# Sequence edits in an antibody Fv designed against KmtR

The target was the HTH-type transcriptional regulator KmtR from an unclassified Streptomyces.

Target sequence: MFALLADSTRLHLLWLLAQEEADVGTLSELCAASRTGVSQHLAKLRLAGLVDTRREGRHVVYRLTDGHLRRLVIEALSHADHRVTGAAAHD

Starting Fv, with the heavy chain (HC) and light chain (LC) each numbered sequentially: VH: EVQLVQSGAEVKKPGASVKVSCKASGFTYNDDPTHWVRQRPGQGLEWIGWILPESGGTMFDPKFQGKARITVDASISTAYLELSRLRSDDTAVYYCSRMNLRYWGQGTLVTVSS VL: AVVMTQTPLSLPVTLGQPASISCKSSQSLVQFFGVIILNWFQQRPGQSPKRLIYLASVRNSGVPDRFSGSGSGTDFTLKISRVEAEDLGVYYCWQFFEGLGTFGQGTKLEIK

Predicted starting complex, target first:
Amino acid sequence: MFALLADSTRLHLLWLLAQEEADVGTLSELCAASRTGVSQHLAKLRLAGLVDTRREGRHVVYRLTDGHLRRLVIEALSHADHRVTGAAAHD
Amino acid sequence: EVQLVQSGAEVKKPGASVKVSCKASGFTYNDDPTHWVRQRPGQGLEWIGWILPESGGTMFDPKFQGKARITVDASISTAYLELSRLRSDDTAVYYCSRMNLRYWGQGTLVTVSS
Amino acid sequence: AVVMTQTPLSLPVTLGQPASISCKSSQSLVQFFGVIILNWFQQRPGQSPKRLIYLASVRNSGVPDRFSGSGSGTDFTLKISRVEAEDLGVYYCWQFFEGLGTFGQGTKLEIK
Repeated sequence: MFALLADSTRLHLLWLLAQEEADVGTLSELCAASRTGVSQHLAKLRLAGLVDTRREGRHVVYRLTDGHLRRLVIEALSHADHRVTGAAAHD
Repeated sequence: EVQLVQSGAEVKKPGASVKVSCKASGFTYNDDPTHWVRQRPGQGLEWIGWILPESGGTMFDPKFQGKARITVDASISTAYLELSRLRSDDTAVYYCSRMNLRYWGQGTLVTVSS
Repeated sequence: AVVMTQTPLSLPVTLGQPASISCKSSQSLVQFFGVIILNWFQQRPGQSPKRLIYLASVRNSGVPDRFSGSGSGTDFTLKISRVEAEDLGVYYCWQFFEGLGTFGQGTKLEIK
């Protein structure tokens, strides 16, 4: 689990997917990374149970598996940039 | 297919409260935040606030803090906006929205008049 | 709180010509990994808003490719390469930063 989160591109992908679901093409453009590389990272995340997929026409759309993971990703990355008294997580 | 269906139009007197509902259907996942947006007659869109369904946590634009309350009943996939101490300038169409405002309800007209 | 300033507020156009709408934020909207939550919406009279662009530059499915979004930091632009009659209406930008969202004032796209 933690080894999957140590990769900068996989963290970037998790952050993007915490915002909104997306296909490989969109994620590749937003990460400025190859489609092949993004697909390999997404495959690792999917096997680890961190992302789900669905088909939308010819596209495979990725999302985080649940709201607890989404909250964890948002809090972890927001806290890394957070001041002691900044905009806190909600009660 | 994905839908957000809101409750019907309301007419209220100044000082009253109103509660608008927003029922979601067709969404694959139920963990998307619900946002509320106001549009007064002839005016632009105003973001009110949002709710995280898993924690029930809310955040509001400062001008709605203490005026608006947002809740969710996950058992029926429904979010609510409650407005208190209504004034005539609260007359507006109120929208719910999900997925970073990708999907919108049809809007609910709330009219506040004496 | 972040203020979004949209210009122009009224944009008269000739069909077939390009159109450009600007939004400026009072502070940088850049988050981790350079992510920017900045969306563009179209609203026709009597209808709910429709999202056109999200994450500053990503077109929603079904939105014609004549629409494009760009920008970084504080300055964002929606462009329509060739305006068609169905493009008339009001356009809004919306930002989401540190749990709070803000709309621009709107730009009415209308025939000259």

All structures, and all gains, losses and neutral effects described here, were computed rather than measured.

(1) The first candidate changed V to E at LC position 30, a CDR-L1 residue with no steady target contact. The binder bearing this edit was predicted to perform about like the starting design, which remained the running best. The glutamate made no steady contact either, so its charge probably had little to act on.

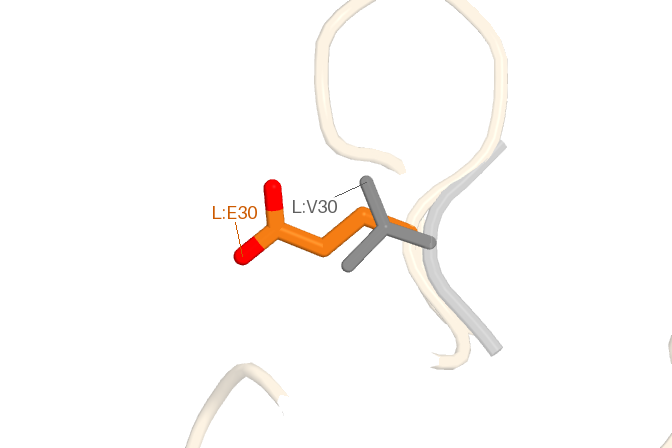
V to E at LC position 30, with no target residue near enough to draw; close-ups show old side chains in gray, new ones in orange and target residues in blue. These views use one predicted model apiece and draw its polar contacts as dashes; some don't hold up in repeat predictions, and the text doesn't count them.

(2) L to N at LC position 55 replaced a CDR-L2 leucine that only grazed target L30. This binder was predicted to bind far more weakly than the running best, and the edit was discarded. The candidate could not be placed on the target with confidence. A polar amide may suit this hydrophobic spot poorly, although so light a contact hardly explains so large a loss.

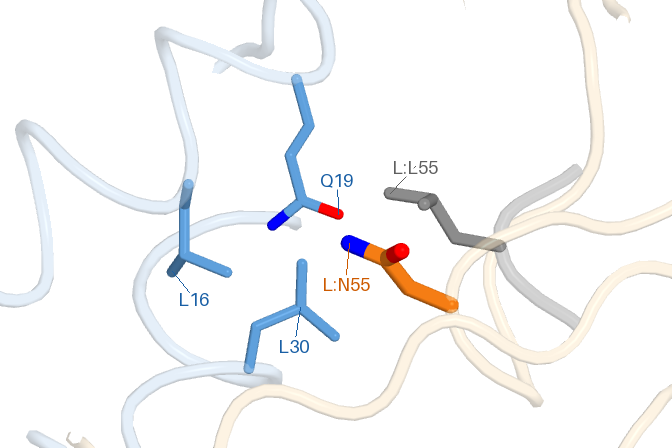
L to N at LC position 55, with target L16, Q19 and L30.

(3) T to F at HC position 58 altered a CDR-H2 residue with no lasting target contact. In the model, the edit hindered binding, and it was not kept. The phenylalanine found no partner, but contacts shifted elsewhere. HC Y29 moved from target R63 to D66 and G67, while HC D31 gained a salt bridge to target R71 and lost its hydrogen bond to the G67 backbone. HC M99 left target E21. The bulky ring may have acted indirectly, by displacing neighboring loops.

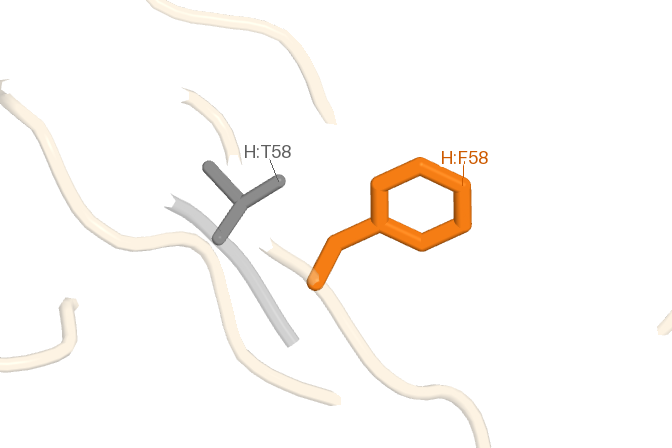
T to F at HC position 58, with no target residue in drawing range.

(4) This candidate combined E to D at HC position 54, G to E at HC position 57 and Y to G at LC position 54. HC E54 had packed against target G67, HC G57 had no steady contact, and the framework residue LC Y54 had rested on target E20. By the model's reckoning, the variant was a weaker binder than the running best, and it was set aside. No reliable pose emerged. Removing the ring over E20 was one plausible cause, but the edits could not be separated.

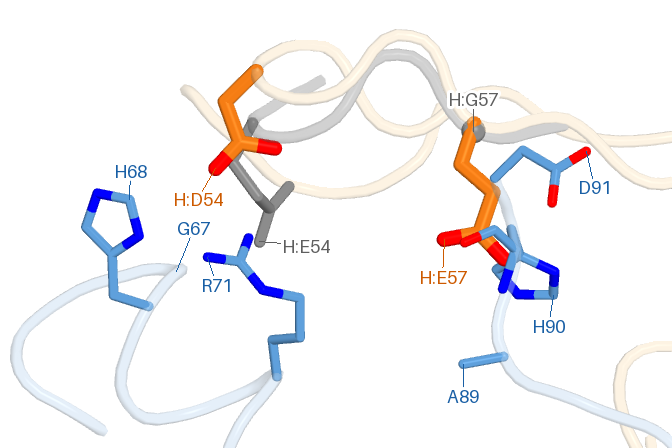
E to D at HC position 54 and G to E at HC position 57, overlaid on the earlier pose near target G67, H68 and R71.

(5) D to P at HC position 32 was paired with Y to N at LC position 54. The CDR-H1 aspartate had formed a salt bridge with target R70, and the tyrosine had lain against target E20. With these edits the prediction was for looser binding, and neither was retained. The pose was again uncertain. Proline cannot form a salt bridge and asparagine offers less packing surface than tyrosine, so either might have contributed.

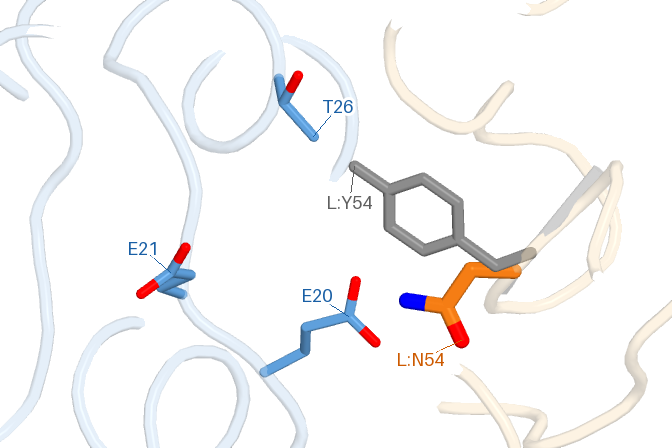
Y to N at LC position 54, with target E20, E21 and T26.

(6) Y to K at HC position 29 replaced a CDR-H1 ring that packed against R63, on a target strand. Given this edit, predicted binding rose, and the candidate became the running best. The lysine still lay along R63, and it added a salt bridge to target D52 and a hydrogen bond to the backbone of T65. Elsewhere, HC N100 gained a hydrogen bond to target E20. The long, flexible side chain apparently preserved packing while reaching an acidic partner, outweighing repulsion from R63.

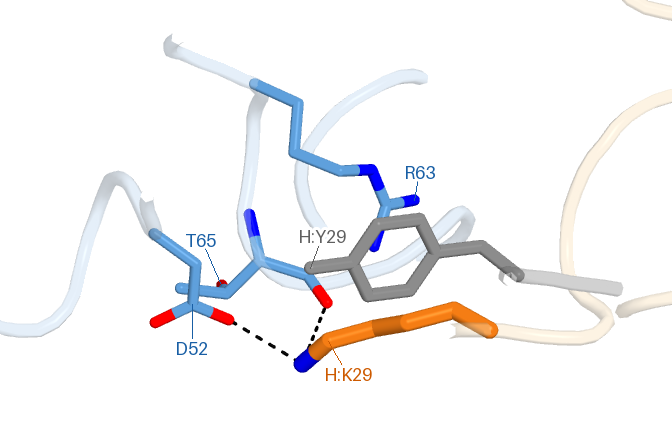
Y to K at HC position 29, with target D52, R63 and T65.

(7) S to G at HC position 55 removed a CDR-H2 side chain that brushed target R71. The binder bearing this edit was predicted to underperform the running best and was dropped. The glycine made no steady contact, and neighboring HC E54 lost its packing on target G67. Added backbone flexibility may have loosened the loop.

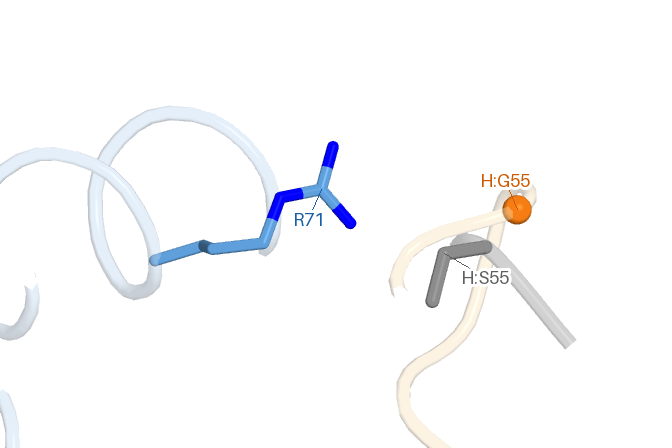
S to G at HC position 55, with target R71.

(8) D to P at HC position 32 was next combined with F to N at LC position 32. In the running best, the aspartate no longer had a steady contact. The CDR-L1 phenylalanine packed against target W15, L77 and D81, and its backbone hydrogen-bonded to W15. This binder was expected to bind more weakly than the running best, which was kept. The proline made no steady contact, and the asparagine preserved all but the L77 contact. HC N30 gained a hydrogen bond to the target L64 backbone, but HC K29 and D31 lost their contacts with target R63, and HC N100 lost its bond to E20. Either a disturbed CDR-H1 or the uncovering of L77 could have been responsible.

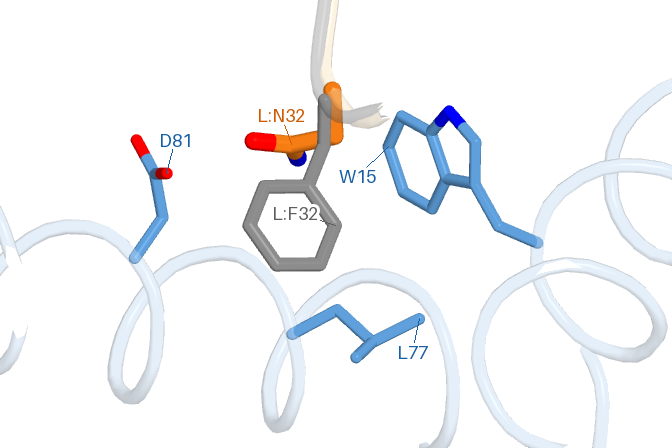
F to N at LC position 32, with target W15, L77 and D81.

(9) F to M at LC position 32 was made together with F to S at LC position 33. F32 had contacted target W15, L77 and D81, while F33 had packed against L11, H12 and W15 along a target helix. The pair was predicted to hinder binding severely and was rejected. No confident pose was found. Losing both rings, particularly with a small serine at position 33, probably left this largely hydrophobic surface poorly covered.

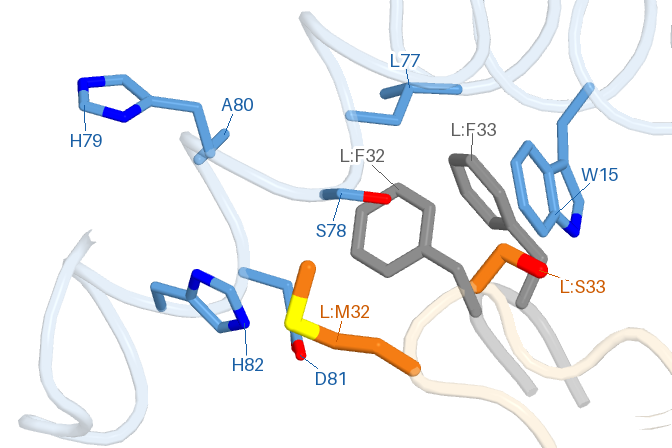
F to M at LC position 32 and F to S at LC position 33, overlaid on the earlier pose near target W15, L77, A80 and D81.

(10) I to Q at LC position 37 changed a CDR-L1 residue lying against target Q19. By the model's reckoning, the variant was about as good a binder as the running best, which stayed in place. The glutamine also packed on Q19, suggesting that this contact did not require a hydrophobic side chain.

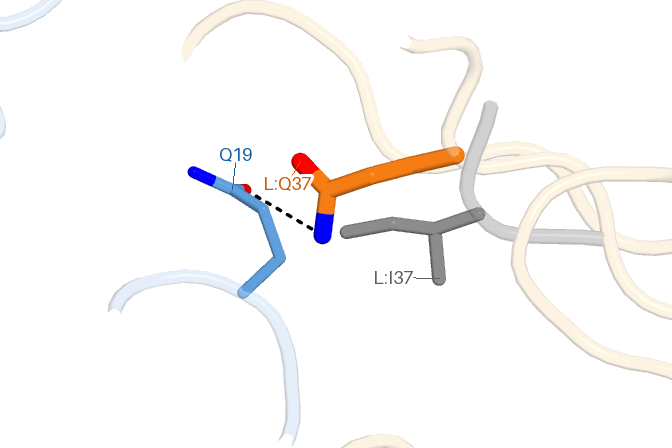
I to Q at LC position 37, with target Q19.

(11) This candidate changed D to E at HC position 31, E to D at HC position 54 and R to K at HC position 102. D31 had formed a salt bridge with target R63, packed on D66 and G67, and made hydrogen bonds involving G67 and R70. HC E54 had packed on target G67 and H68. R102, in CDR-H3, had formed salt bridges with target E21 and E56 while lying near the like-charged R54. The model indicated looser binding, and the edits were discarded. HC E31 kept only the D66 packing and the bond to the G67 backbone, and HC D54 traded its packing for a salt bridge with target R71. HC K102 lost its salt bridges but stayed near R54, and HC N100 lost its bond to E20. Every charge was conserved, so side-chain reach and shape probably mattered, though no single edit could be blamed.

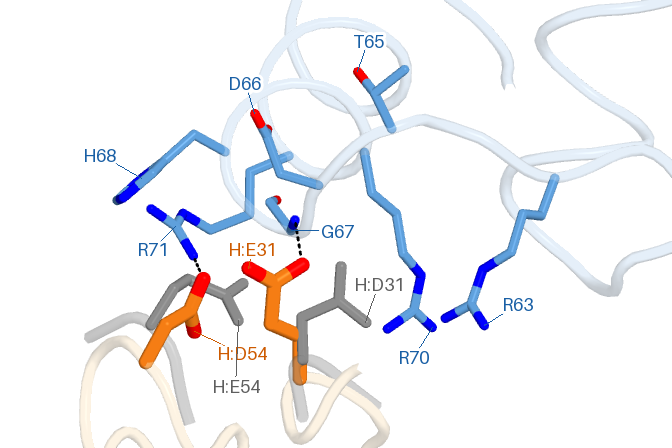
D to E at HC position 31 and E to D at HC position 54, with target R63, D66, G67, H68, R70 and R71.

(12) T to F at HC position 28 accompanied F to P at LC position 32. The CDR-H1 threonine had only skimmed target R54, whereas the phenylalanine contacted target W15, L77 and D81. Given these edits, computed binding rose, and both entered the running best. HC F28 made no steady contact, but adjacent HC F27 now packed on target R54. LC P32 retained the backbone hydrogen bond to W15 and the packing on W15 and D81, while LC F33 took over L77. HC N100 lost its bond to E20. Proline may have stiffened CDR-L1 in a useful shape that, unlike in candidate 8, kept L77 covered, but its share of the gain was not isolated.

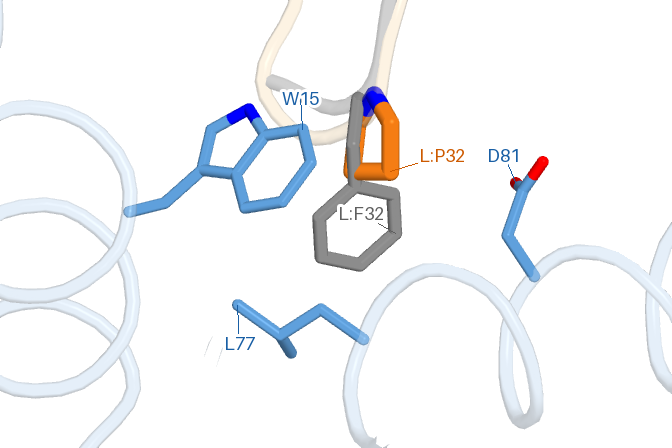
F to P at LC position 32, with target W15, L77 and D81.

(13) The next candidate carried D to T at HC position 31, L to I at HC position 52 and Q to M at LC position 31. HC D31 had packed on target G67 and the like-charged D66, with hydrogen bonds involving G67 and R70. HC L52 had grazed target R70, and LC Q31 had packed on target W15. The binder bearing these edits was predicted to underperform the running best and was not pursued. The methionine still packed on W15, but the isoleucine had no steady contact and the threonine only brushed G67. Lost packing at HC position 31 was a plausible, unisolated cause.

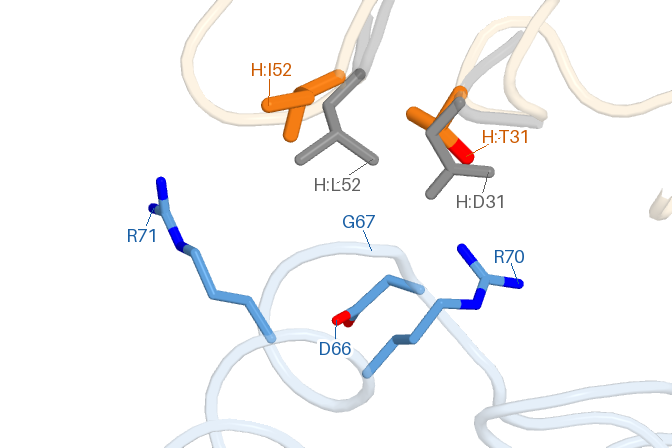
D to T at HC position 31 and L to I at HC position 52, with target D66, G67, R70 and R71.

(14) E to G at LC position 98 altered a CDR-L3 residue with no steady target contact. This binder was predicted to bind about as strongly as the running best, and the edit was not adopted. The glycine likewise stayed clear of the target, consistent with a position outside the interface.

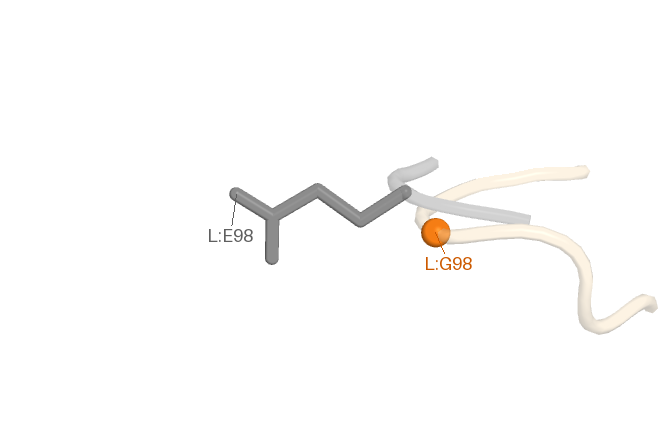
E to G at LC position 98, with no target residue close enough to show.

(15) F to R at HC position 27, E to Q at HC position 54 and F to W at LC position 33 were made together. HC F27 had packed on target R54, and HC E54 had packed on target G67 and H68 while forming a salt bridge with R70. LC F33 had covered target L11, H12, W15 and L77. In the model, the combination strongly hindered binding, and it was discarded. No dependable pose remained. An arginine facing R54, a lost salt bridge and a larger ring crowding the helices were all possible causes.

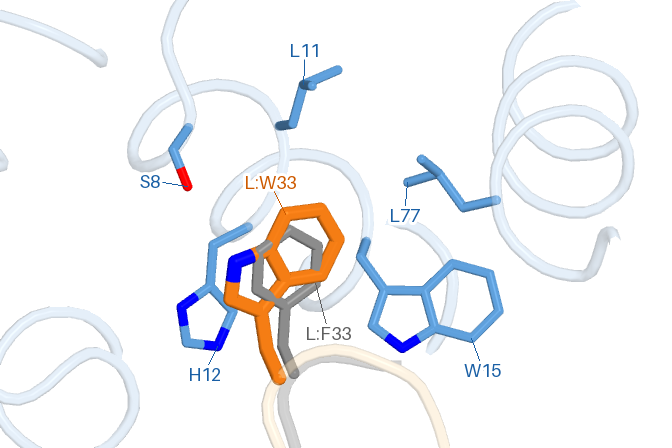
F to W at LC position 33, with target S8, L11, H12, W15 and L77.

(16) L to V at HC position 52 shortened a CDR-H2 side chain in marginal contact with target R70. By the model's reckoning, the variant bound about as well as the running best, which was unchanged. The valine made no steady contact, suggesting that the leucine's contact had contributed little.

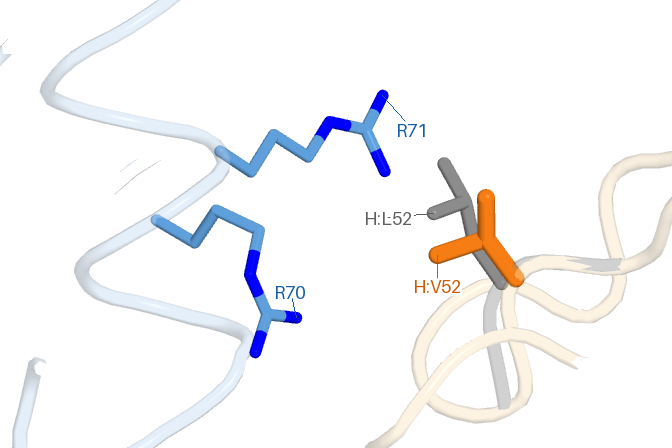
L to V at HC position 52, with target R70 and R71.

(17) This candidate combined D to N at HC position 31, V to T at LC position 35 and Y to W at LC position 54. The aspartate had packed on target D66 and G67, with hydrogen bonds involving G67 and R70. The CDR-L1 valine had packed on target W15 and L16, and the tyrosine on target E20. The prediction was for tighter binding, and all of these edits joined the running best. HC N31 lost the hydrogen bonds but kept the packing, without a negative charge beside D66. LC T35 left L16 but both packed on and hydrogen-bonded to W15, and LC W54 still covered E20. Elsewhere, HC K29 packed on target T65, HC N100 regained its bond to E20 and LC L55 packed on target L30, while LC I37 left Q19 and LC V58 left T26. Relieved repulsion, the new bond to W15 and a broader ring may each have helped.

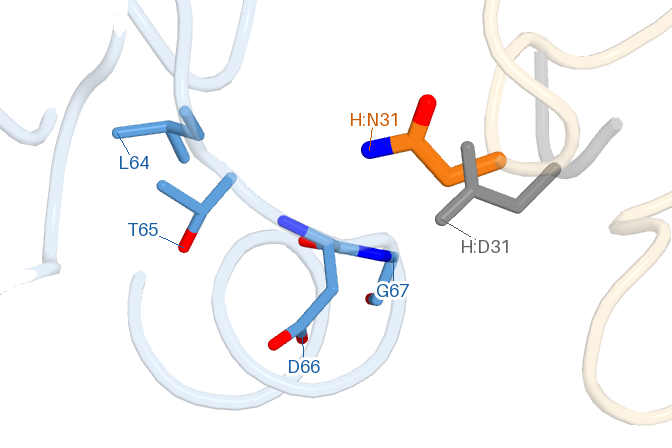
D to N at HC position 31, with target L64, T65, D66 and G67.

Candidate 17 was the best design overall, with a confidently modeled interface and predicted binding far better than that of the starting design. It carried F28, K29 and N31 in the HC, and P32, T35 and W54 in the LC.

Final sequence: VH: EVQLVQSGAEVKKPGASVKVSCKASGFFKNNDPTHWVRQRPGQGLEWIGWILPESGGTMFDPKFQGKARITVDASISTAYLELSRLRSDDTAVYYCSRMNLRYWGQGTLVTVSS VL: AVVMTQTPLSLPVTLGQPASISCKSSQSLVQPFGTIILNWFQQRPGQSPKRLIWLASVRNSGVPDRFSGSGSGTDFTLKISRVEAEDLGVYYCWQFFEGLGTFGQGTKLEIK

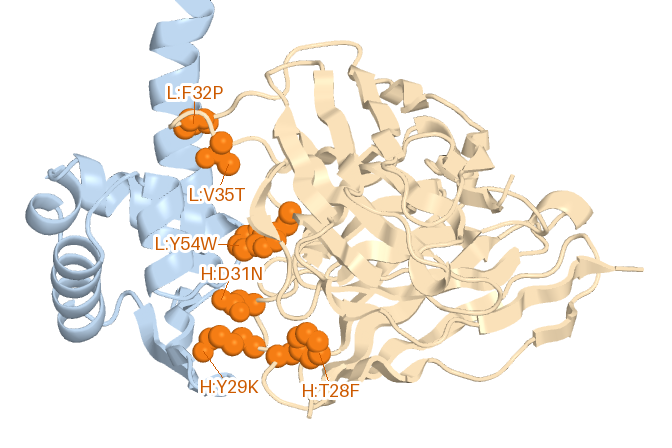
The final complex, with the target in pale blue, the binder in pale orange and side chains differing from the start as orange spheres.

On the target's helical face, the predictions favored close packing around W15 by LC positions 31 to 35, with phenylalanine at 33 also covering L11, H12 and L77. The best design had proline at LC 32 and a small hydrogen-bonding residue at LC 35. Nearby, the predictions favored leucine at LC 55 against target L30 and an aromatic ring at LC 54 over target E20, which also paired with LC R51 and HC N100.

Along the target's strands and the adjoining loop, they favored lysine at HC 29 to reach D52, the only gain traced to a single edit. Evidence from combined edits also pointed to phenylalanine at HC 27 against target R54, a neutral amide at HC 31 against D66 and G67, glutamate at HC 54 against G67 and H68, and arginine at HC 102 to reach E56. Serine was preferred at HC 55, where it finally hydrogen-bonded to target R71.

The predictions argued against asparagine at LC 55, glycine at HC 55 and phenylalanine at HC 58. Less directly, they argued against small residues at LC 33 and LC 54, and against assuming that side chains of the same charge are interchangeable. The single edits at LC 30, 37 and 98 and at HC 52 made little predicted difference.